The target is a ferrous iron transporter FeoA-like domain-containing protein.

Target sequence: MTLANASANSTYIISSVQPTEAGMKDFLFTLGCYPGEKVTVISRLSGNHIINVKNARYSLDDRLAAAIHITSESAKSALDSALKVG

Starting nanobody, numbered sequentially rather than by an antibody scheme: QVQLQESGGGLVQPGGSLRLSCAASGFTSDNYALSWVRQAPGEGREWVSYIIVKSGFKYYADSVKGRFTIARDNVKNTLYLLMDSLKSDDTAVYYCARNKEYGGIIALGGDPDVWGQGTQVTVSS

Computed backbone of the complex, before any changes:
């Protein structure tokens, strides 16, 4: 699941960033788009995905939204429990 | 080269109206946003409004909501800020600016990457 498929007014957890262009990963990381970070989708308008990450807003086109893989907050909890080692 | 030039500033009484214009040139795509940013003497910069060109999405700062209107003419490639019900607190240099972008990401805050030279708006009785 990626931001391109995400519902508006919903908060997700970034699971991975799969960039398609040189420098894109570094720029997304500068914005705070790391695996494990919360991302809120504010709206989806005509090929623009307006998101909030670390209290900053960005507009992403469809290609960039598809590069950001996400999970729900409940799936994150299950994943975090599965990754813990005793 | 992206170039932005503002006009339409001036002296106006409280309660008055002004229309600012920003002639824009040198854009190679429609995936960008344009902002009006103002700076009063001795103050930091305030993002007054922006428009995302492709979608038409508009933002207004709480300080200007209901009084200011951002609009864009695609044919003339001109950005406008219609300012009504002006107050002394609106006195500032107003800049037209391009929001920072990289590879289809548009920052809707933070420092713009292209600035105009600014136009002075003075609201005084």

All structures and binding effects here are computed predictions, not laboratory measurements.

The first mutant combines I106V and L108F, and is predicted to bind less well than the starting design, our template. In the template, both positions lie in a stretch of CDR3 that runs along a target strand. Binder I106 rests against target S59 and shares a main-chain hydrogen bond with it, while binder L108 makes the same kind of bond to target R57 and lies across R57, Y58 and S59. Valine shortens one side chain and phenylalanine enlarges the other, so either could spoil the fit. The mutant has no reliable bound model to settle which, and neither substitution is kept.

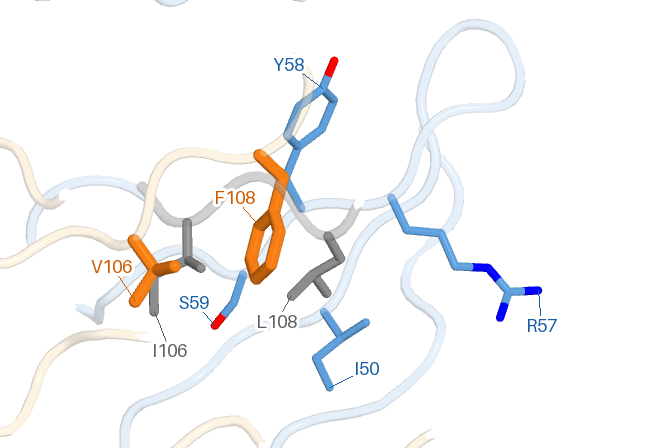
Binder I106V and L108F beside target I50, R57, Y58 and S59, with old side chains gray, new ones orange and target residues blue. Here and below, any dashes link polar atoms that lie close in one sampled model; the discussion ignores those that don't recur across predictions.

G104Q, set against the template, comes out worse in the prediction. This CDR3 glycine hydrogen-bonds through its backbone to that of target D61, further along the same strand. Glutamine has the same backbone groups, but it needs more room and allows fewer main-chain conformations. Either difference could matter, though the mutant's position on the target is too uncertain to tell.

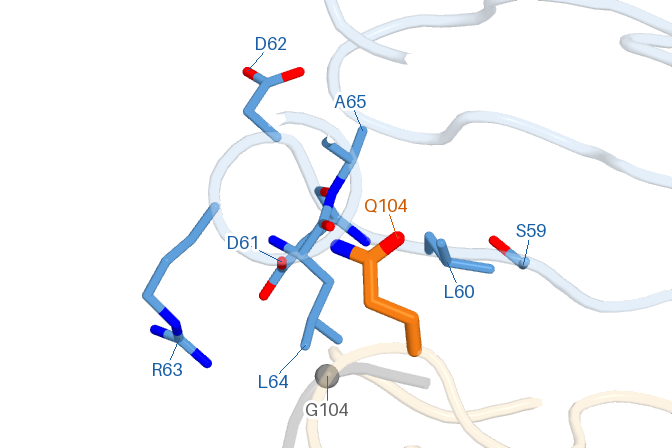
Binder G104Q with the target segment from S59 to A65.

Carrying I52N and I105Y, the binder is expected to interact more weakly than the template does. Binder I52, in CDR2, originally contacts target I50. Binder I105, in CDR3, sits in a hydrophobic patch formed by target F27, L28, L31, Y58, L60 and L64. Asparagine puts a polar amide at a nonpolar contact, and tyrosine may be too bulky for the patch. The new contacts cannot be trusted, and the pairing does not separate the two effects.

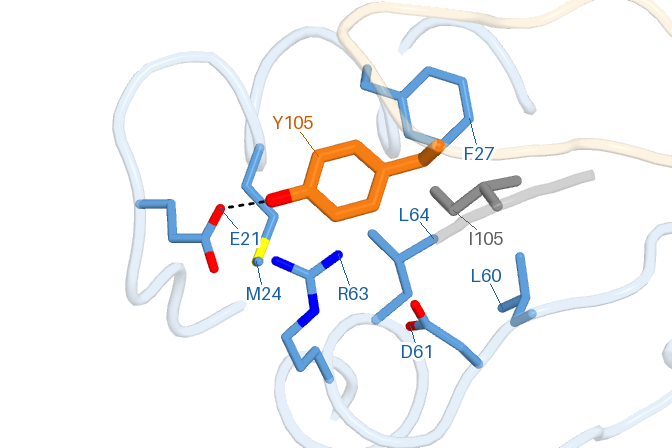
Binder I105Y among target residues including M24, F27, L60 and L64.

Judged against the template, D111E makes essentially no difference to predicted binding. Neither aspartate nor glutamate at this CDR3 position keeps up a contact with the target. Adding a methylene while preserving the charge apparently changes little there, and the template retains D111.

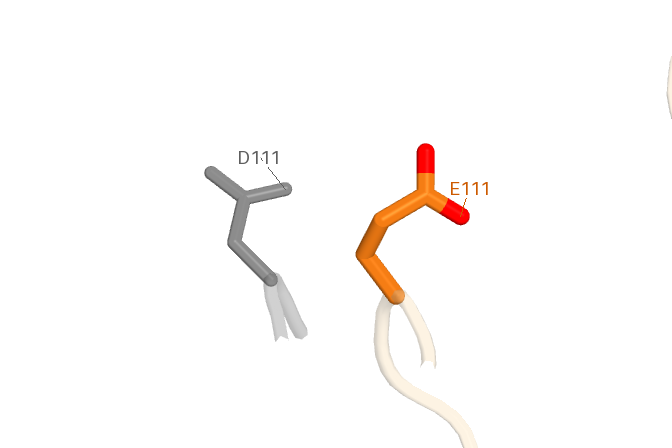
Binder D111E, with no target residue near enough to be drawn.

With I106H, the prediction is worse than for the template. The isoleucine's hydrogen bond to target S59 uses only main-chain atoms, but the side chain also leans on that serine, and its β-branching favors an extended backbone. A flat, polar imidazole may serve less well in both roles. No dependable placement emerges for the histidine mutant, so this remains an inference.

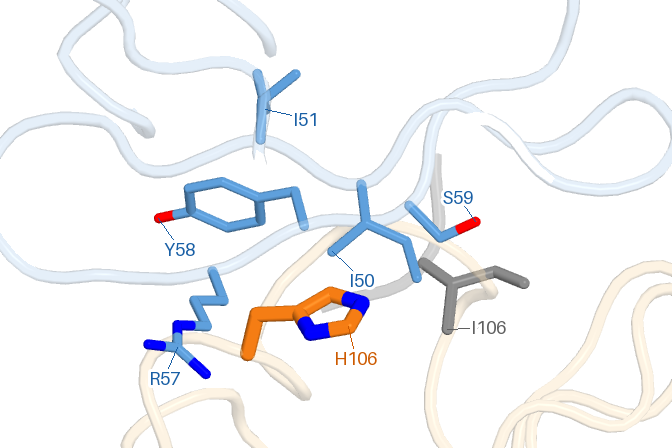
Binder I106H near target I50, I51 and R57 to S59.

A binder bearing L108Y and G109D has a weaker modelled interaction than the template. In the template, the leucine covers target R57 to S59, and the neighboring CDR3 glycine only grazes R57. An aspartate near an arginine looks chemically reasonable, whereas a tyrosine ring could be awkward in the leucine's space. Without a credible bound structure or either single mutant, however, the loss cannot be assigned to one of them.

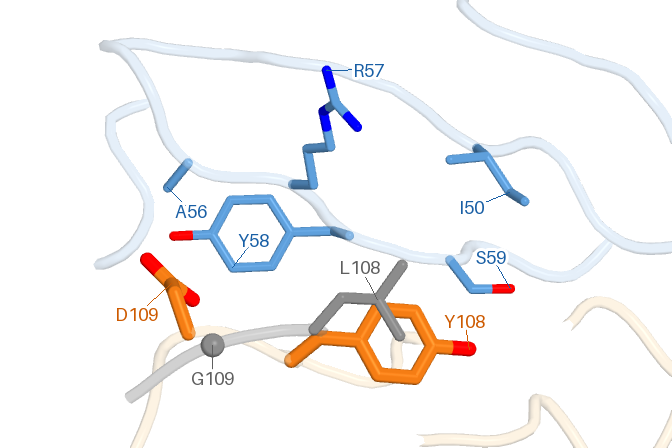
Binder L108Y and G109D with target I50 and A56 to S59.

Relative to the template, S55M together with G104Y diminishes predicted binding. Binder S55, in CDR2, sits against target L45 and N48, and binder G104 makes the backbone bond to target D61. Both substitutions put a large side chain where a very small residue approaches the target closely. Crowding at either site is plausible, although the mutant's own contacts are unresolved.

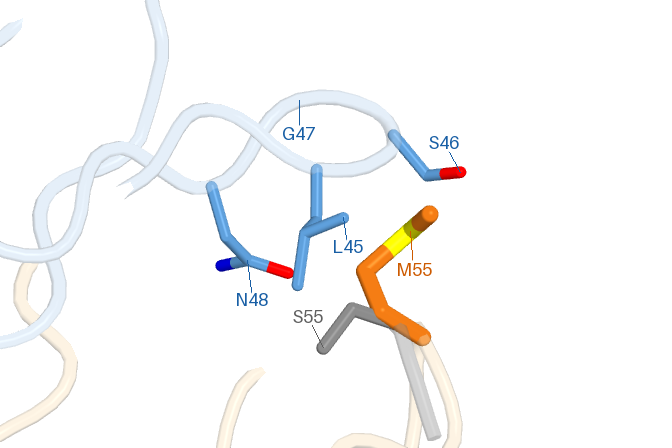
Binder S55M beside target L45, S46, G47 and N48.

S55T alone is also computed to be worse than the template. Threonine keeps the serine hydroxyl and adds only a methyl group, but that branch lies right beside the backbone. The mutant cannot be positioned with confidence. One reading, consistent with the methionine mutant, is that the space next to target L45 and N48 accommodates little more than serine.

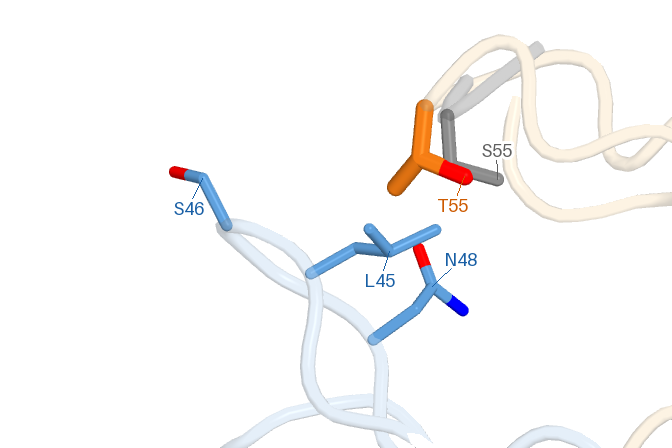
Binder S55T beside target L45, S46 and N48.

With L108S, the binder is predicted to hold the target more weakly than the template does. Serine could in principle keep the main-chain bond to target R57, but it offers little of the nonpolar surface that leucine lays over R57, Y58 and S59. Although its actual contacts are uncertain, this single substitution suggests that the side chain at 108 matters in its own right.

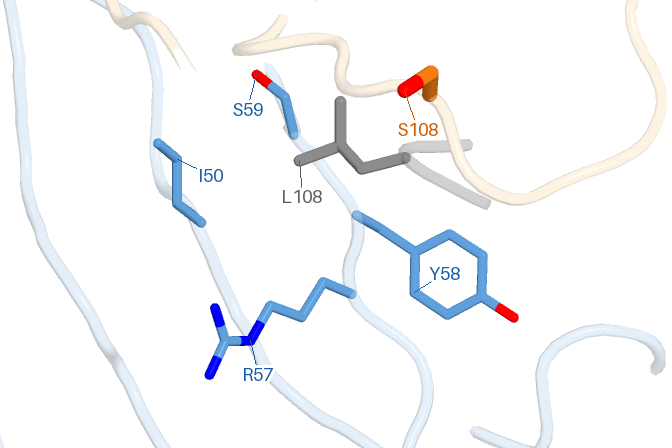
Binder L108S with target I50, R57, Y58 and S59.

Compared with the template, K54W lowers the expected binding. This CDR2 lysine only brushes target S46 and N48, and there is no trustworthy model of where the tryptophan goes, so the contacts do not explain the result. A rigid indole may simply be harder to accommodate at the rim than a flexible, well-solvated lysine.

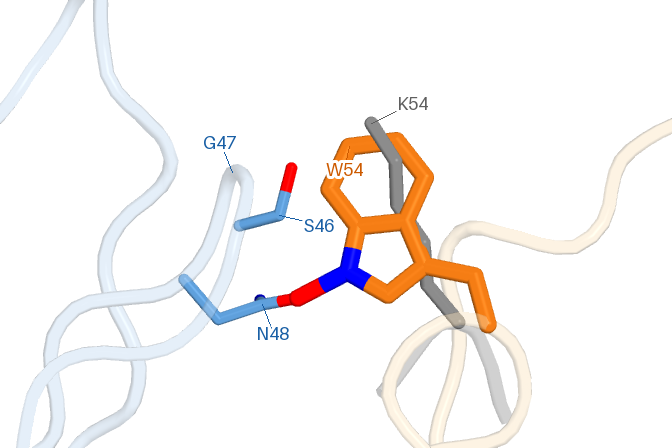
Binder K54W near target S46, G47 and N48.

I52F ranks below the template in predicted binding. The isoleucine meets target I50 in a simple aliphatic contact. Phenylalanine is hydrophobic too, but longer and flatter, so the trouble may be shape, either at the interface or within CDR2. The modelling gives no firm arrangement for this complex.

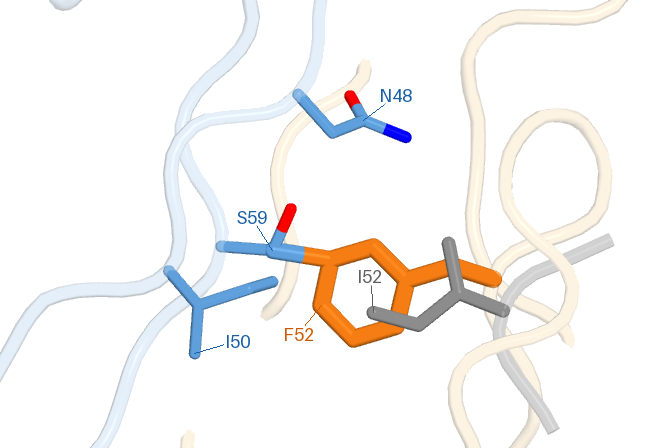
Binder I52F with target N48, I50 and S59.

Carrying K54T and I106F, the binder forms a weaker computed interaction than the template, and how it would sit on the target is unclear. Threonine removes a charge at the rim near target S46 and N48, while phenylalanine replaces the branched side chain against target S59. The histidine result makes a ring at 106 a reasonable suspect, but position 54 has also proved sensitive, and either could contribute.

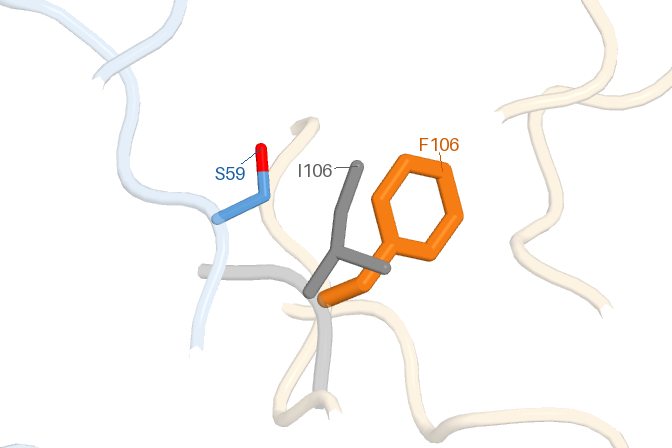
Binder I106F next to target S59.

Against the template, L108E confers poorer predicted binding. One might expect glutamate to pair with target R57, but the leucine it replaces lies over Y58 and S59 as well, where a carboxylate could be costly to strip of water. No convincing bound geometry is available to check this. Along with the serine and the paired aromatic mutants, the result points to a preference for a medium-sized aliphatic side chain.

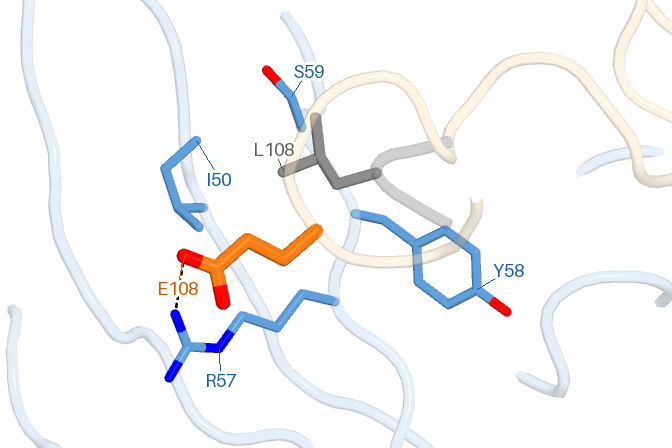
Binder L108E with target I50, R57, Y58 and S59.

For Y102G, the computed outcome is worse than the template's. This CDR3 tyrosine hydrogen-bonds to the backbone of target A22 and lies against G23 and F27, where a target loop leads into a helix. Glycine removes the whole side chain and also frees the backbone just ahead of the strand-pairing segment. The mutant has no well-defined binding mode, so a loosened CDR3 is only a possible explanation.

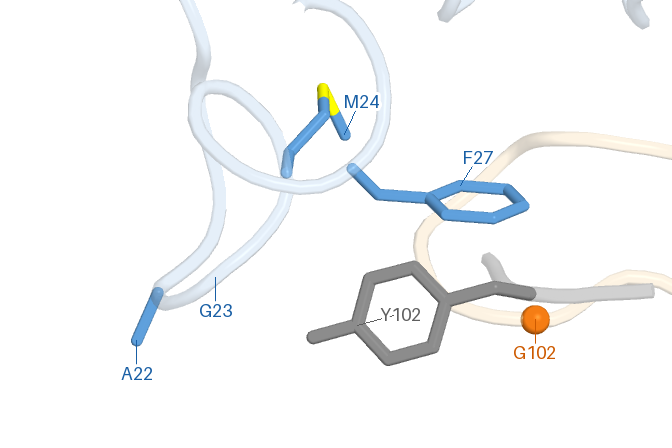
Binder Y102G with target A22, G23, M24 and F27.

Carrying Y102K, the binder is predicted to interact more strongly than the template, and this mutant becomes the new template. The lysine gives up the bond to target A22 and the contact with G23, and only skims F27. Over in CDR2, binder F57 shifts from target L45 to S43. These contacts do not readily account for the gain, but they show that the tyrosine's interactions are dispensable. Taken with the glycine result, they suggest that position 102 benefits from a side chain that restrains the backbone, and that a flexible, polar one suits it.

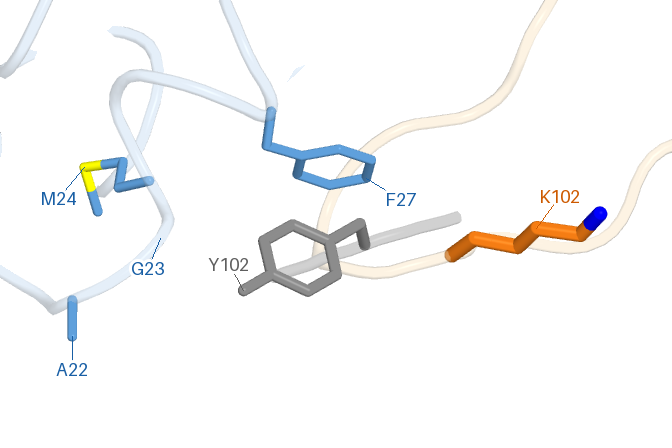
Binder Y102K with target A22, G23, M24 and F27.

Judged against the template that now holds K102, G109E improves predicted binding and is carried forward. The glycine has no persistent target contact in this template, whereas the glutamate forms a salt bridge with target R57, the likely source of the gain. Placement seems to be what separates it from L108E: at 109 the charge reaches the arginine while the leucine stays in place. The earlier G109D came with L108Y, so it does not tell us whether a shorter acid would serve.

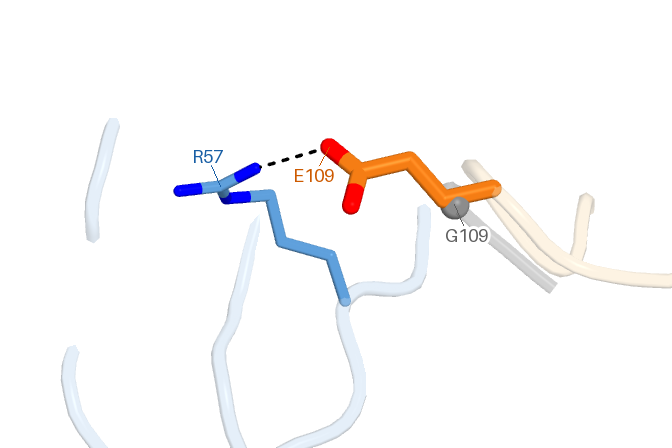
Binder G109E with target R57.

G104N is predicted to be far worse than the template with K102 and E109, so the glycine stays. At stake again is the close backbone approach to target D61, and the mutant yields no reliable complex. Glutamine, asparagine and, in a pair, tyrosine have all fared badly here. Since asparagine tolerates glycine-like backbone angles better than most residues, a lack of room for a side chain is an attractive interpretation.

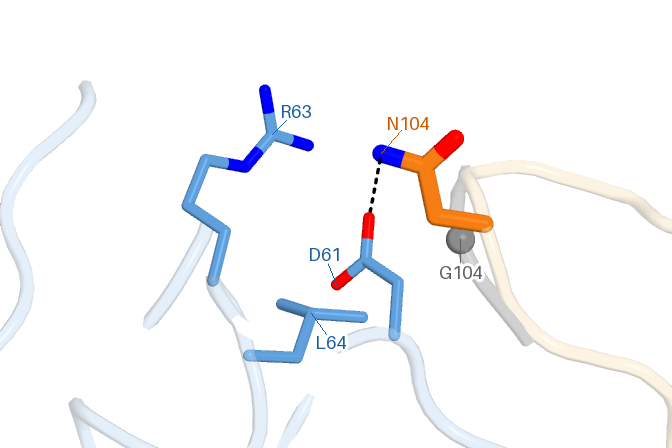
Binder G104N with target D61, R63 and L64.

With G103R and I105A together, the modelled interaction is stronger than the template's, and both substitutions are kept. In CDR3, G103 had a backbone hydrogen bond to target R63; the arginine instead bonds to the backbone of target G23 and lies against F27. Binder I105 had contacted target F27, L31, Y58, L60 and L64, and alanine retains only F27. Giving up so much hydrophobic contact would ordinarily look costly. The arginine may more than repay it, or the smaller alanine may let the loop settle differently around F27. Neither substitution is tested alone, so the gain belongs to the pair.

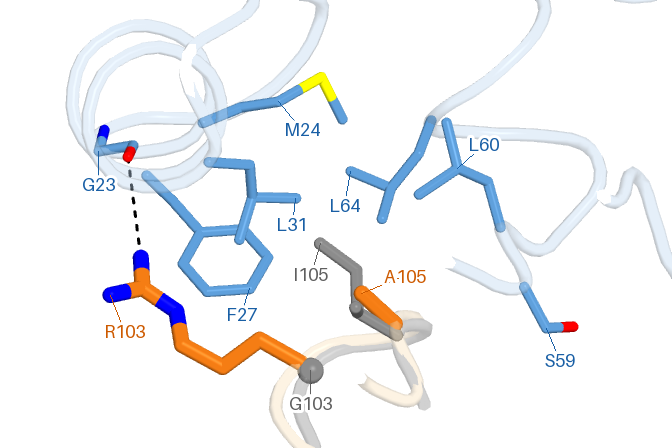
Binder G103R and I105A among target residues including G23, F27, L31, L60 and L64.

The best design overall carries Y102K, G103R, I105A and G109E. It is predicted to bind far better than the start, and its interface is modelled with confidence.

Final sequence: QVQLQESGGGLVQPGGSLRLSCAASGFTSDNYALSWVRQAPGEGREWVSYIIVKSGFKYYADSVKGRFTIARDNVKNTLYLLMDSLKSDDTAVYYCARNKEKRGAIALEGDPDVWGQGTQVTVSS

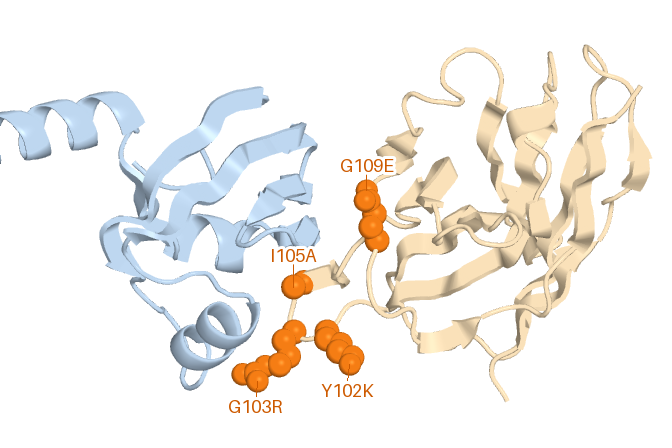
The whole final complex, with the target pale blue, the binder pale orange and the side chains that differ from the start as orange spheres.

What the predictions favor against this target is a CDR3 that pairs with the strand from R57 to D61, with main-chain bonds from binder G104 to target D61, I106 to S59 and L108 to R57. That means glycine at 104, isoleucine at 106 and leucine at 108, whose side chain covers target I50 and R57 to S59. Between the last two, binder A107 rests on target Y58. At one end of this segment, glutamate at 109 supplies a salt bridge to target R57. At the other, arginine at 103 and alanine at 105 are favored as a pair around target F27, with lysine preferred to tyrosine or glycine at 102.

CDR2 supports the interface from the side. In the final model, binder Y50 hydrogen-bonds to target R57, binder F57 lies on target S43 and I50, and the small binder S55 fits against target N48. The predictions argue against adding a side chain at 104, removing the one at 102, or making 108 small and polar or acidic. They also disfavor histidine at 106 and extra bulk at 52, 54 or 55. Phenylalanine or tyrosine at 105, 106 or 108 looks unpromising as well, though that evidence comes only from paired substitutions.